An arginine on a strand of the target stands out beside a patch of valines and aromatic rings, offering a binder both backbone hydrogen bonds and a long, positively charged side chain. The target is a BFN domain-containing protein from Propionibacterium, and the sequence shown may be just one domain of it. The binder is a 66-residue minibinder.

Target sequence: MAEVEVVGIRVLEDNDQPVMVLRVVGSTRYLPVWVDTVSAAALMSVVGGELEGPALTFDLFSKLLSRLGDPALSGRITGWDDGVYSAELVVDGEPIAARVSDIAALAFVRGFTITCPDELVAQLGVEAFEEDKDVVEEFKSFLDHVDPDDFEK

Starting binder: GKYLVDLFAAISKNKEGKLILTAFFIEKDEDEPNPYNSKLYVGQRVISEEEAEEIEKNYPPYYFFR

The two are predicted to dock like this:
């Protein structure tokens, strides 16, 4: 089992499905996770730190968990099939099937660990290209063309 | 053909205390109909504190995670 953490999430243009990226902790490997538009909006709200919209639901979940005695929480990715991840929220050792996007959002708020089987990391993990001389310039060029309205939403 | 679509970037520190820019892209193939077959591309580079400050100053924070 490897630990993973949310790096970021992006809604792409033109009917493209949104993507969340997870980092394999202690490594230069990353996992892309395609998520639906509604889940992406929730994740963006939670990651952005805004206490409105879908982030309020995850804030409520966090408060409810505290009221119920702060059970031990962890997330588990359990499988991958044709682009779709299977996952569980583990509550005091008892698994609850849940979307990986919801587990990620809750983990961002509560700070618990998400794990992924080593087999899936080996199958799906993407290694970073180190010393990529052009990455800074390519990314700066992209940001010069970003519509200000995109980041305010 | 194949092309890159920008996602976001992150600035972090390695074990030696050096700043690392990690930039994330989706590699698309015009001939691939299934979006789940799009590939993640990740580039990394050591950057200076000066470069990091300029990047963060000039760009929205949700494009960078620390």
């Amino acid at each position: 089992m490897a630990e993973v953490e949310v790096v970021g999430i992006r809604v792409l243009e033109d009917n493209d499905q949104p993507v969340m990226v997870l980092r394999v902790v202690g490594s230069t490997r990353y996992l892309p996770v395609w998520v639906d538009t509604v889940s992406a909006a929730a994740l963006m709200s939670v990651v952005g730190g805004e206490l409105e919209g879908p982030a309020l639901t995850f804030d409520l979940f966090s408060k409810l968990l505290s009221r119920l005695g702060d059970p031990a929480l962890s997330g588990r990715i359990t499988g991958w099939d044709d682009g779709v991840y299977s996952a569980e929220l583990v509550v005091d050792g008892e698994p609850i099937a849940a979307r990986v996007s919801d587990i990620a959002a809750l983990a961002f708020v509560r700070g618990f660990t998400i794990t992924c089987p080593d087999e899936l990391v080996a199958q799906l993990g993407v290694e970073a290209f180190e010393e990529d001389k052009d990455v800074v310039e390519e990314f700066k060029s992209f940001l010069d063309h970003v519509d200000p309205d995109d980041f305010e939403k | 053909g194949k092309y890159l679509v920008d996602l976001f970037a992150a600035i972090s520190k390695n074990k030696e205390g050096k700043l690392i820019l990690t930039a994330f892209f989706i590699e698309k193939d015009e001939d691939e109909p299934n979006p789940y077959n799009s590939k993640l591309y990740v580039g990394q580079r050591v950057i200076s504190e000066e470069e990091a400050e300029e990047i963060e100053k000039n760009y929205p924070p949700y494009y960078f995670f620390r």

All structures and effects on binding here are a structure prediction model's estimates, and none is a measurement.

At the start, the binder's first strand hydrogen-bonds to that arginine, the target's Arg10. Its second strand lies against the target's Val7, Val21 and Tyr30, and its third runs along the target loop around Phe129. Each round mutates the parent, the best design so far, and is judged against it.

## Round 1: Thr22Ser

Thr22Ser ranks better and becomes the parent. This residue on the binder's second strand only grazes the target's Tyr30, with or without threonine's methyl group. Elsewhere, binder Tyr36 gains a contact with target Asp82. A small adjustment in fit may be responsible, but the local contacts do not explain the gain.

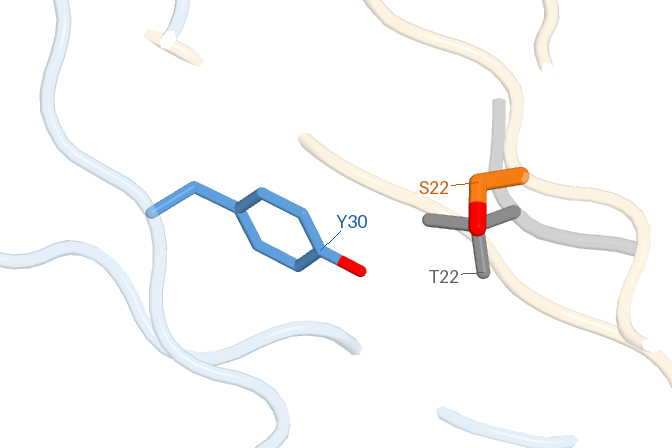
Thr22Ser beside the target's Tyr30, with the old side chain in gray, the new one in orange and target residues in blue. Only one of the repeated predictions is pictured each time, with dashes for its possible hydrogen bonds; the text follows the consensus of the predictions, so the two can differ.

## Round 2: Ala9Lys/Phe24Ala

Ala9Lys/Phe24Ala ranks far lower, and the model cannot place the binder with confidence. In the parent, Ala9 on the first strand rests on the target's Phe139, while Phe24 on the second covers the target's Val7, Val21 and Tyr30. The pair brings a charge to one nonpolar contact and strips a ring from the other. Either could be costly.

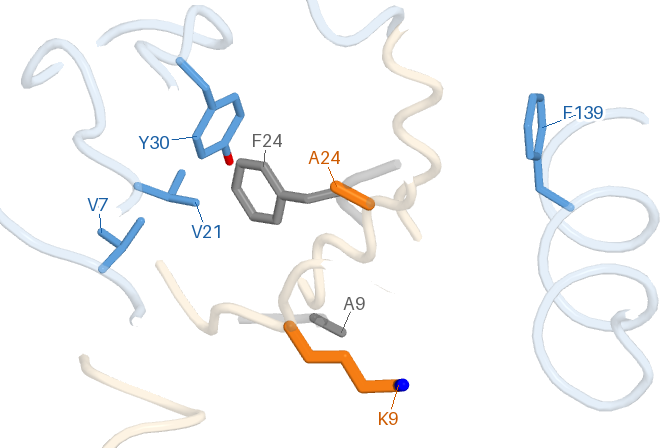
Phe24Ala and Ala9Lys with the target's Val7, Val21, Tyr30 and Phe139.

## Round 3: Phe24Tyr/Tyr63Arg

Phe24Tyr/Tyr63Arg is a much poorer predicted binder, again without a reliable pose. Tyrosine keeps the ring at binder position 24 but adds a hydroxyl, which may lack room or a partner among the target's valines. Tyr63, in a binder loop, lies against the target's Arg10 and Phe151, so arginine there could meet a like charge. The two effects cannot be separated.

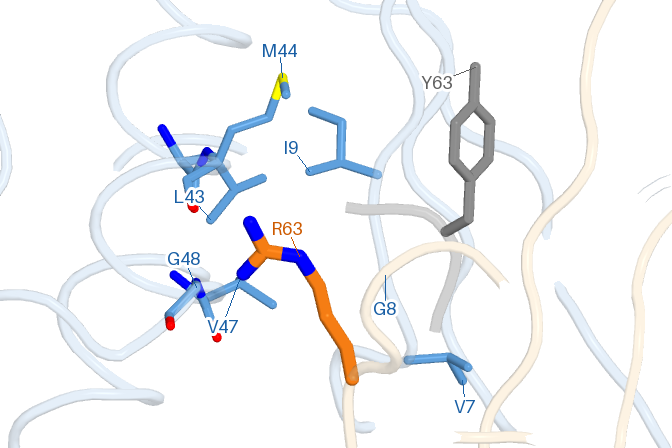
Tyr63Arg laid onto the parent's pose, with the target's Val7, Gly8, Ile9, Leu43, Met44, Val47 and Gly48.

## Round 4: Gln44Lys/Tyr63Arg

Gln44Lys/Tyr63Arg is predicted to destabilize the complex greatly. On the binder's third strand, Lys44 keeps glutamine's hydrogen bond to the target's Tyr30 but loses the backbone pairing with its Phe129 and Glu131. Binder Arg63 trades target Phe151 for Phe142 and sits close to the positive Arg10. Binder Asp6 gains a salt bridge and a backbone hydrogen bond to Arg10, but lost pairing, repulsion or both presumably outweigh them.

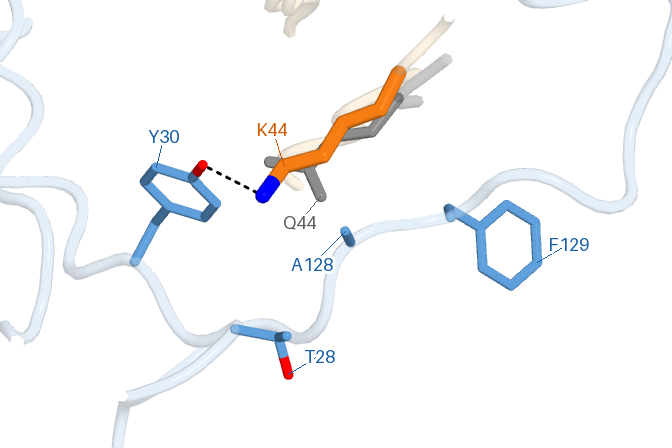
Gln44Lys with the target's Thr28, Tyr30, Ala128 and Phe129.

## Round 5: Leu4Asp/Tyr59Trp

With Leu4Asp/Tyr59Trp, the design ranks far worse and has no dependable pose. Leu4, on the binder's first strand, just brushes the target's Glu138, which an aspartate might repel. The binder's loop residue Tyr59 leans on target Leu143, where tryptophan may be too bulky. Such sparse contacts leave the size of the loss unexplained.

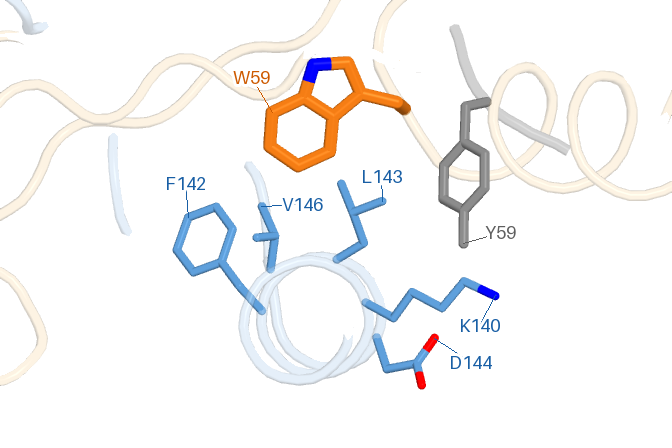
Tyr59Trp with the target's Lys140, Phe142, Leu143, Asp144 and Val146.

## Round 6: Phe24Met

Phe24Met ranks much lower, and the binder's placement becomes uncertain. This single mutation isolates a position that earlier rounds changed only in pairs. Methionine is hydrophobic, but its flexible chain lacks the flat face that phenylalanine presents to the target's Val7, Val21 and Tyr30. Together with the alanine and tyrosine variants, it suggests that this patch selects for shape as well as nonpolar character.

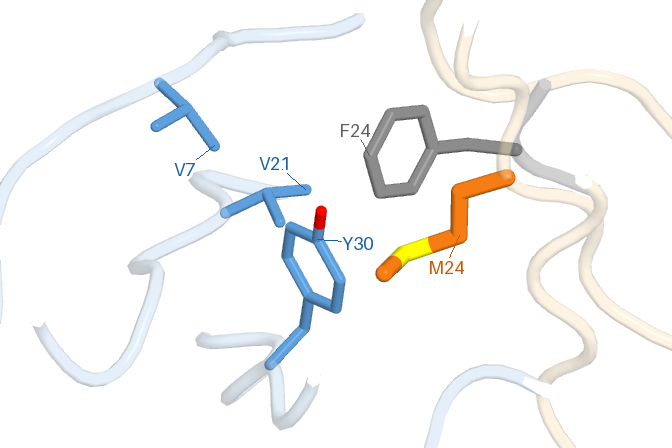
Phe24Met with the target's Val7, Val21 and Tyr30.

## Round 7: Ala9Pro/Tyr63Phe

Ala9Pro/Tyr63Phe is a poorer predicted binder. Binder Pro9 keeps alanine's contact with the target's Phe139 and adds Phe142, but proline has no backbone NH and tends to distort a strand. Binder Phe63 stays on target Phe151 and leaves Arg10. Elsewhere, binder Tyr62 reaches target Val47, while binder Leu7 loses target Leu12. Strand distortion or the lost Arg10 contact could account for the decline.

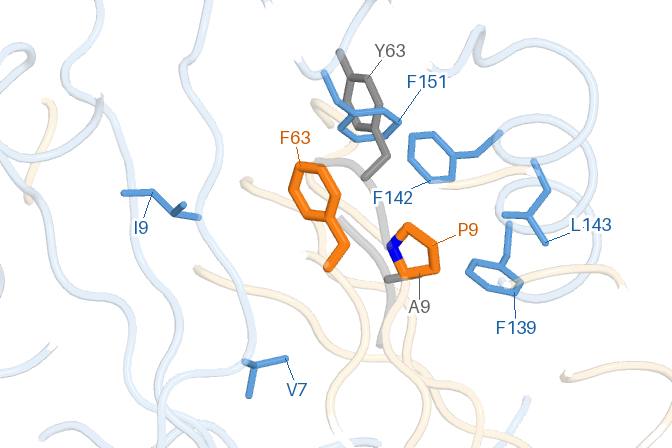
Tyr63Phe and Ala9Pro, with the old binder laid onto the new pose, beside the target's Val7, Ile9, Phe139, Phe142, Leu143 and Phe151.

## Round 8: Phe8Ile

Phe8Ile is predicted to destabilize the complex severely. From the binder's first strand, Phe8 spreads across the target's Val7, Gly8, Ile9, Arg10 and Val21. Isoleucine keeps the valines and glycine but loses Ile9 and Arg10. Glycine, having no side chain, leaves room for a ring to lie close to the backbone, and a shorter, branched residue probably fills that space poorly.

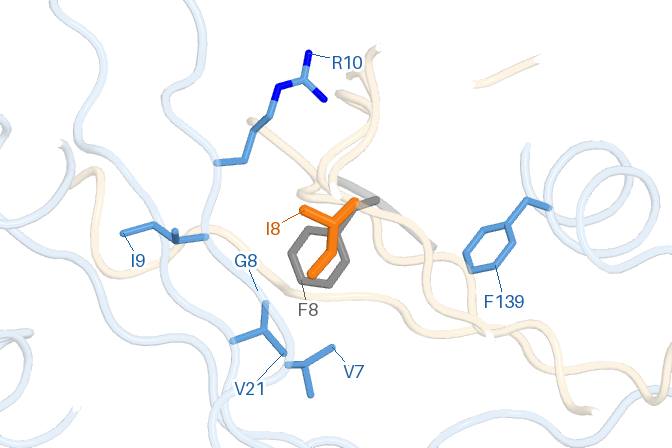
Phe8Ile with the target's Val7, Gly8, Ile9, Arg10, Val21 and Phe139.

## Round 9: Tyr36Gln/Leu40Ile

The Tyr36Gln/Leu40Ile variant ranks far below the parent. In a binder loop, Gln36 retains the target's Trp34 and Gly83 but loses tyrosine's contacts with Gln17 and Asp82. On the binder's third strand, Ile40 keeps target Pro32 and gains Trp34, while giving up Val21, Tyr30 and Val126. Binder Asp6 adds a backbone hydrogen bond to target Arg10. Packing thins at both mutated sites, so either may be responsible.

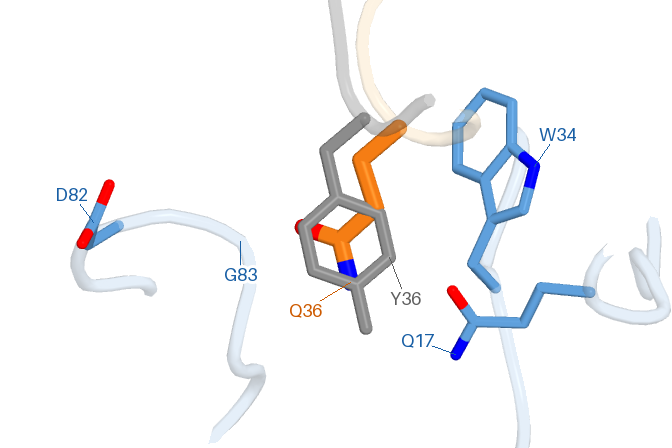
Tyr36Gln with the target's Gln17, Trp34, Asp82 and Gly83.

## Round 10: Leu40Tyr

Leu40Tyr also ranks far worse. The ring touches the target's Pro32, Trp34 and Val126 but, like isoleucine, misses Val21 and Tyr30. The pose shifts: binder Phe8 leaves target Val7 and Gly8 for Tyr30, and binder Leu7 stops packing against target Arg10, although binder Asp6 forms a salt bridge there. Leucine's particular shape appears to fit this hollow while leaving the first strand properly seated.

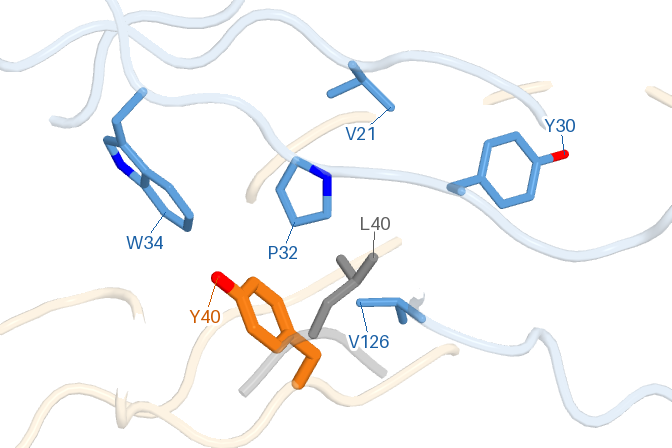
Leu40Tyr with the target's Val21, Tyr30, Pro32, Trp34 and Val126.

## Round 11: Leu7Ala/Phe8Tyr

Leu7Ala/Phe8Tyr gives a far poorer predicted binder that cannot be confidently positioned. On the parent's first strand, Leu7 makes a backbone hydrogen bond to the target's Arg10 and nestles against Arg10, Leu12 and Val19. Alanine could keep the bond but little of the packing. Next door, tyrosine adds a hydroxyl to the ring that covers target Gly8 and Val21, possibly crowding it. The pair does not show which matters more.

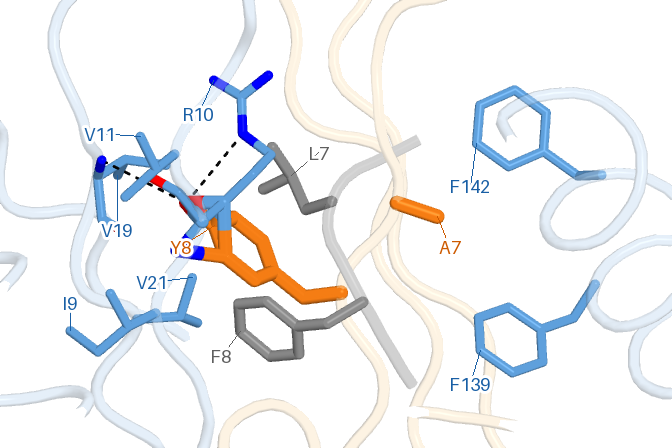
Phe8Tyr and Leu7Ala with the target's Ile9, Arg10, Val11, Val19, Val21, Phe139 and Phe142.

## Round 12: Val42Asn/Arg45Phe

Val42Asn/Arg45Phe ranks much lower, with no trustworthy pose. Val42, on the binder's third strand, contacts the target's Tyr30 and Ala128 and pairs backbones with Phe129. Asparagine is polar and less suited to strands, so it could weaken both roles. Replacing binder Arg45 removes a like charge near target Lys140, but any benefit is hidden, and phenylalanine may bring a cost of its own.

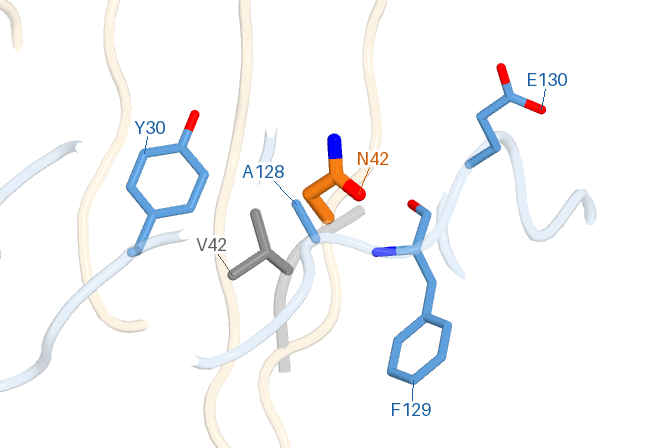
Val42Asn with the target's Tyr30, Ala128, Phe129 and Glu130.

## Round 13: Leu40Lys/Val42Leu

Leu40Lys/Val42Leu is predicted to be strongly destabilizing, and the pose is again unresolved. Lysine brings a charge to where binder Leu40 meets the target's Val21, Tyr30, Pro32 and Val126. Leucine at binder position 42 remains nonpolar but needs more room against target Tyr30 and Ala128. Round 10 shows that position 40 is sensitive, so this result says little about Val42Leu alone.

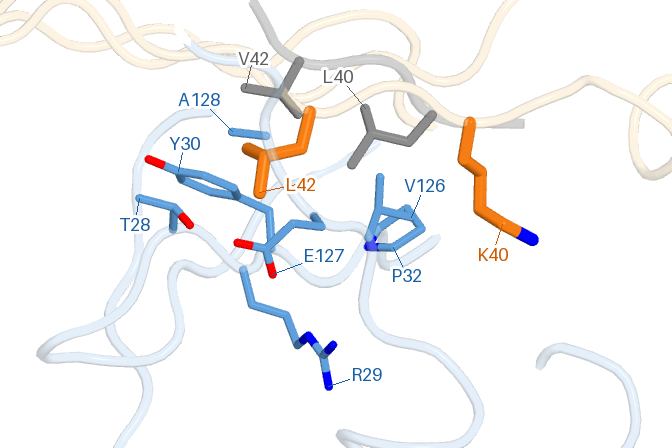
Val42Leu and Leu40Lys laid onto the parent's pose, with the target's Thr28, Arg29, Tyr30, Pro32, Val126, Glu127 and Ala128.

## Round 14: Ala23Glu/Gln44Glu

Ala23Glu/Gln44Glu ranks higher, and both mutations pass into the new parent. Binder Glu44 preserves the hydrogen bond to the target's Tyr30 and the backbone pairing with Phe129 and Glu131, and now also packs against Tyr30. On the second strand, binder Glu23 loses alanine's contact with target Phe139 and approaches the like charge of Glu131, which looks unfavorable.

The pose shifts, however. Binder Leu4 settles on the target's Phe139 and Leu143, and binder Tyr3 on Val146, while binder Asp6 leaves Phe142. This repacking may explain the gain, which cannot be assigned to either glutamate.

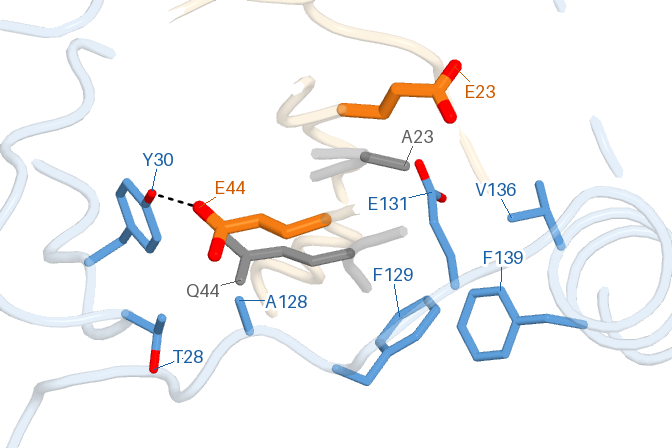
Gln44Glu and Ala23Glu with the target's Thr28, Tyr30, Ala128, Phe129, Glu131, Val136 and Phe139.

## Round 15: Leu4Tyr/Gly43Met

Leu4Tyr/Gly43Met ranks about level with the parent, which is retained. Binder Tyr4 abandons leucine's contacts with the target's Phe139 and Leu143 and only skims Phe151. On the third strand, binder Met43 lies against target Glu131 and Val135, where glycine had little contact. Binder Tyr41 and Arg45 also gain packing, while binder Tyr3 loses it. Gains around the third strand plausibly offset losses along the first.

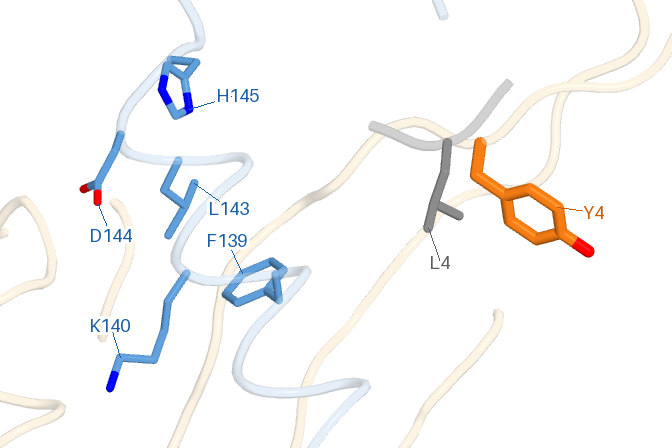
Leu4Tyr with the target's Phe139, Lys140, Leu143, Asp144 and His145.

## Round 16: Tyr36Trp/Tyr63Gln

Tyr36Trp/Tyr63Gln is predicted to stabilize the complex, and both mutations are kept. Binder Trp36 holds tyrosine's contacts with the target's Trp34, Asp82 and Gly83 and extends to Trp80. Binder Gln63 stays against target Arg10 without bringing a positive charge. Binder Tyr3 loses target Val146, and binder Phe8 loses target Val7. The larger ring is an attractive explanation, but neither mutation is tested alone.

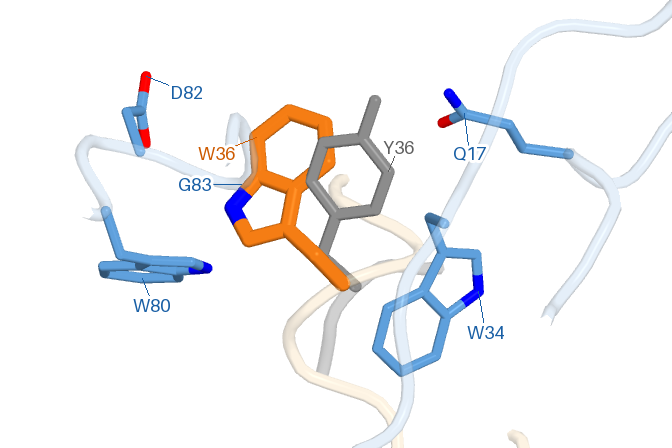
Tyr36Trp with the target's Gln17, Trp34, Trp80, Asp82 and Gly83.

## The resulting design

The best design overall carries Thr22Ser/Ala23Glu/Tyr36Trp/Gln44Glu/Tyr63Gln. It ranks far better than the starting binder, and its interface is predicted with confidence.

Final sequence: GKYLVDLFAAISKNKEGKLILSEFFIEKDEDEPNPWNSKLYVGERVISEEEAEEIEKNYPPYQFFR

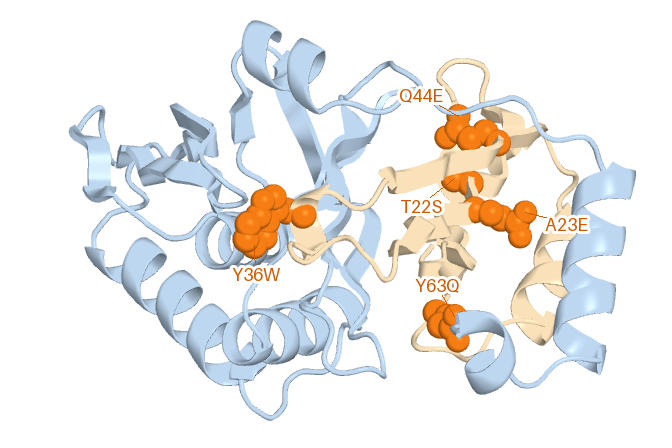
The final complex, with the target in pale blue, the binder in pale orange and side chains that differ from the start as orange spheres.

The predictions favor a closely fitted nonpolar core around the target's Val21. The clearest requirements on the binder, each supported by a single mutation, are phenylalanine at 8 over target Gly8 to Arg10, phenylalanine at 24 against target Val7 and Tyr30, and leucine at 40 against target Pro32 and Val126. Even other hydrophobic side chains rank far lower at these positions.

On either side, the favored designs keep backbone hydrogen bonds, from binder Leu7 to target Arg10 and from binder Val42 and Glu44 to the target's Phe129 loop. Evidence from paired mutations is weaker, but points to leucine at binder position 7, valine at 42, a hydrogen-bond acceptor for target Tyr30 at 44, a large aromatic at 36 and a neutral residue at 63. The predictions argue against shrinking or reshaping the core side chains and, more tentatively, against charging the core, placing proline in the first strand or setting a positive charge beside the target's Arg10.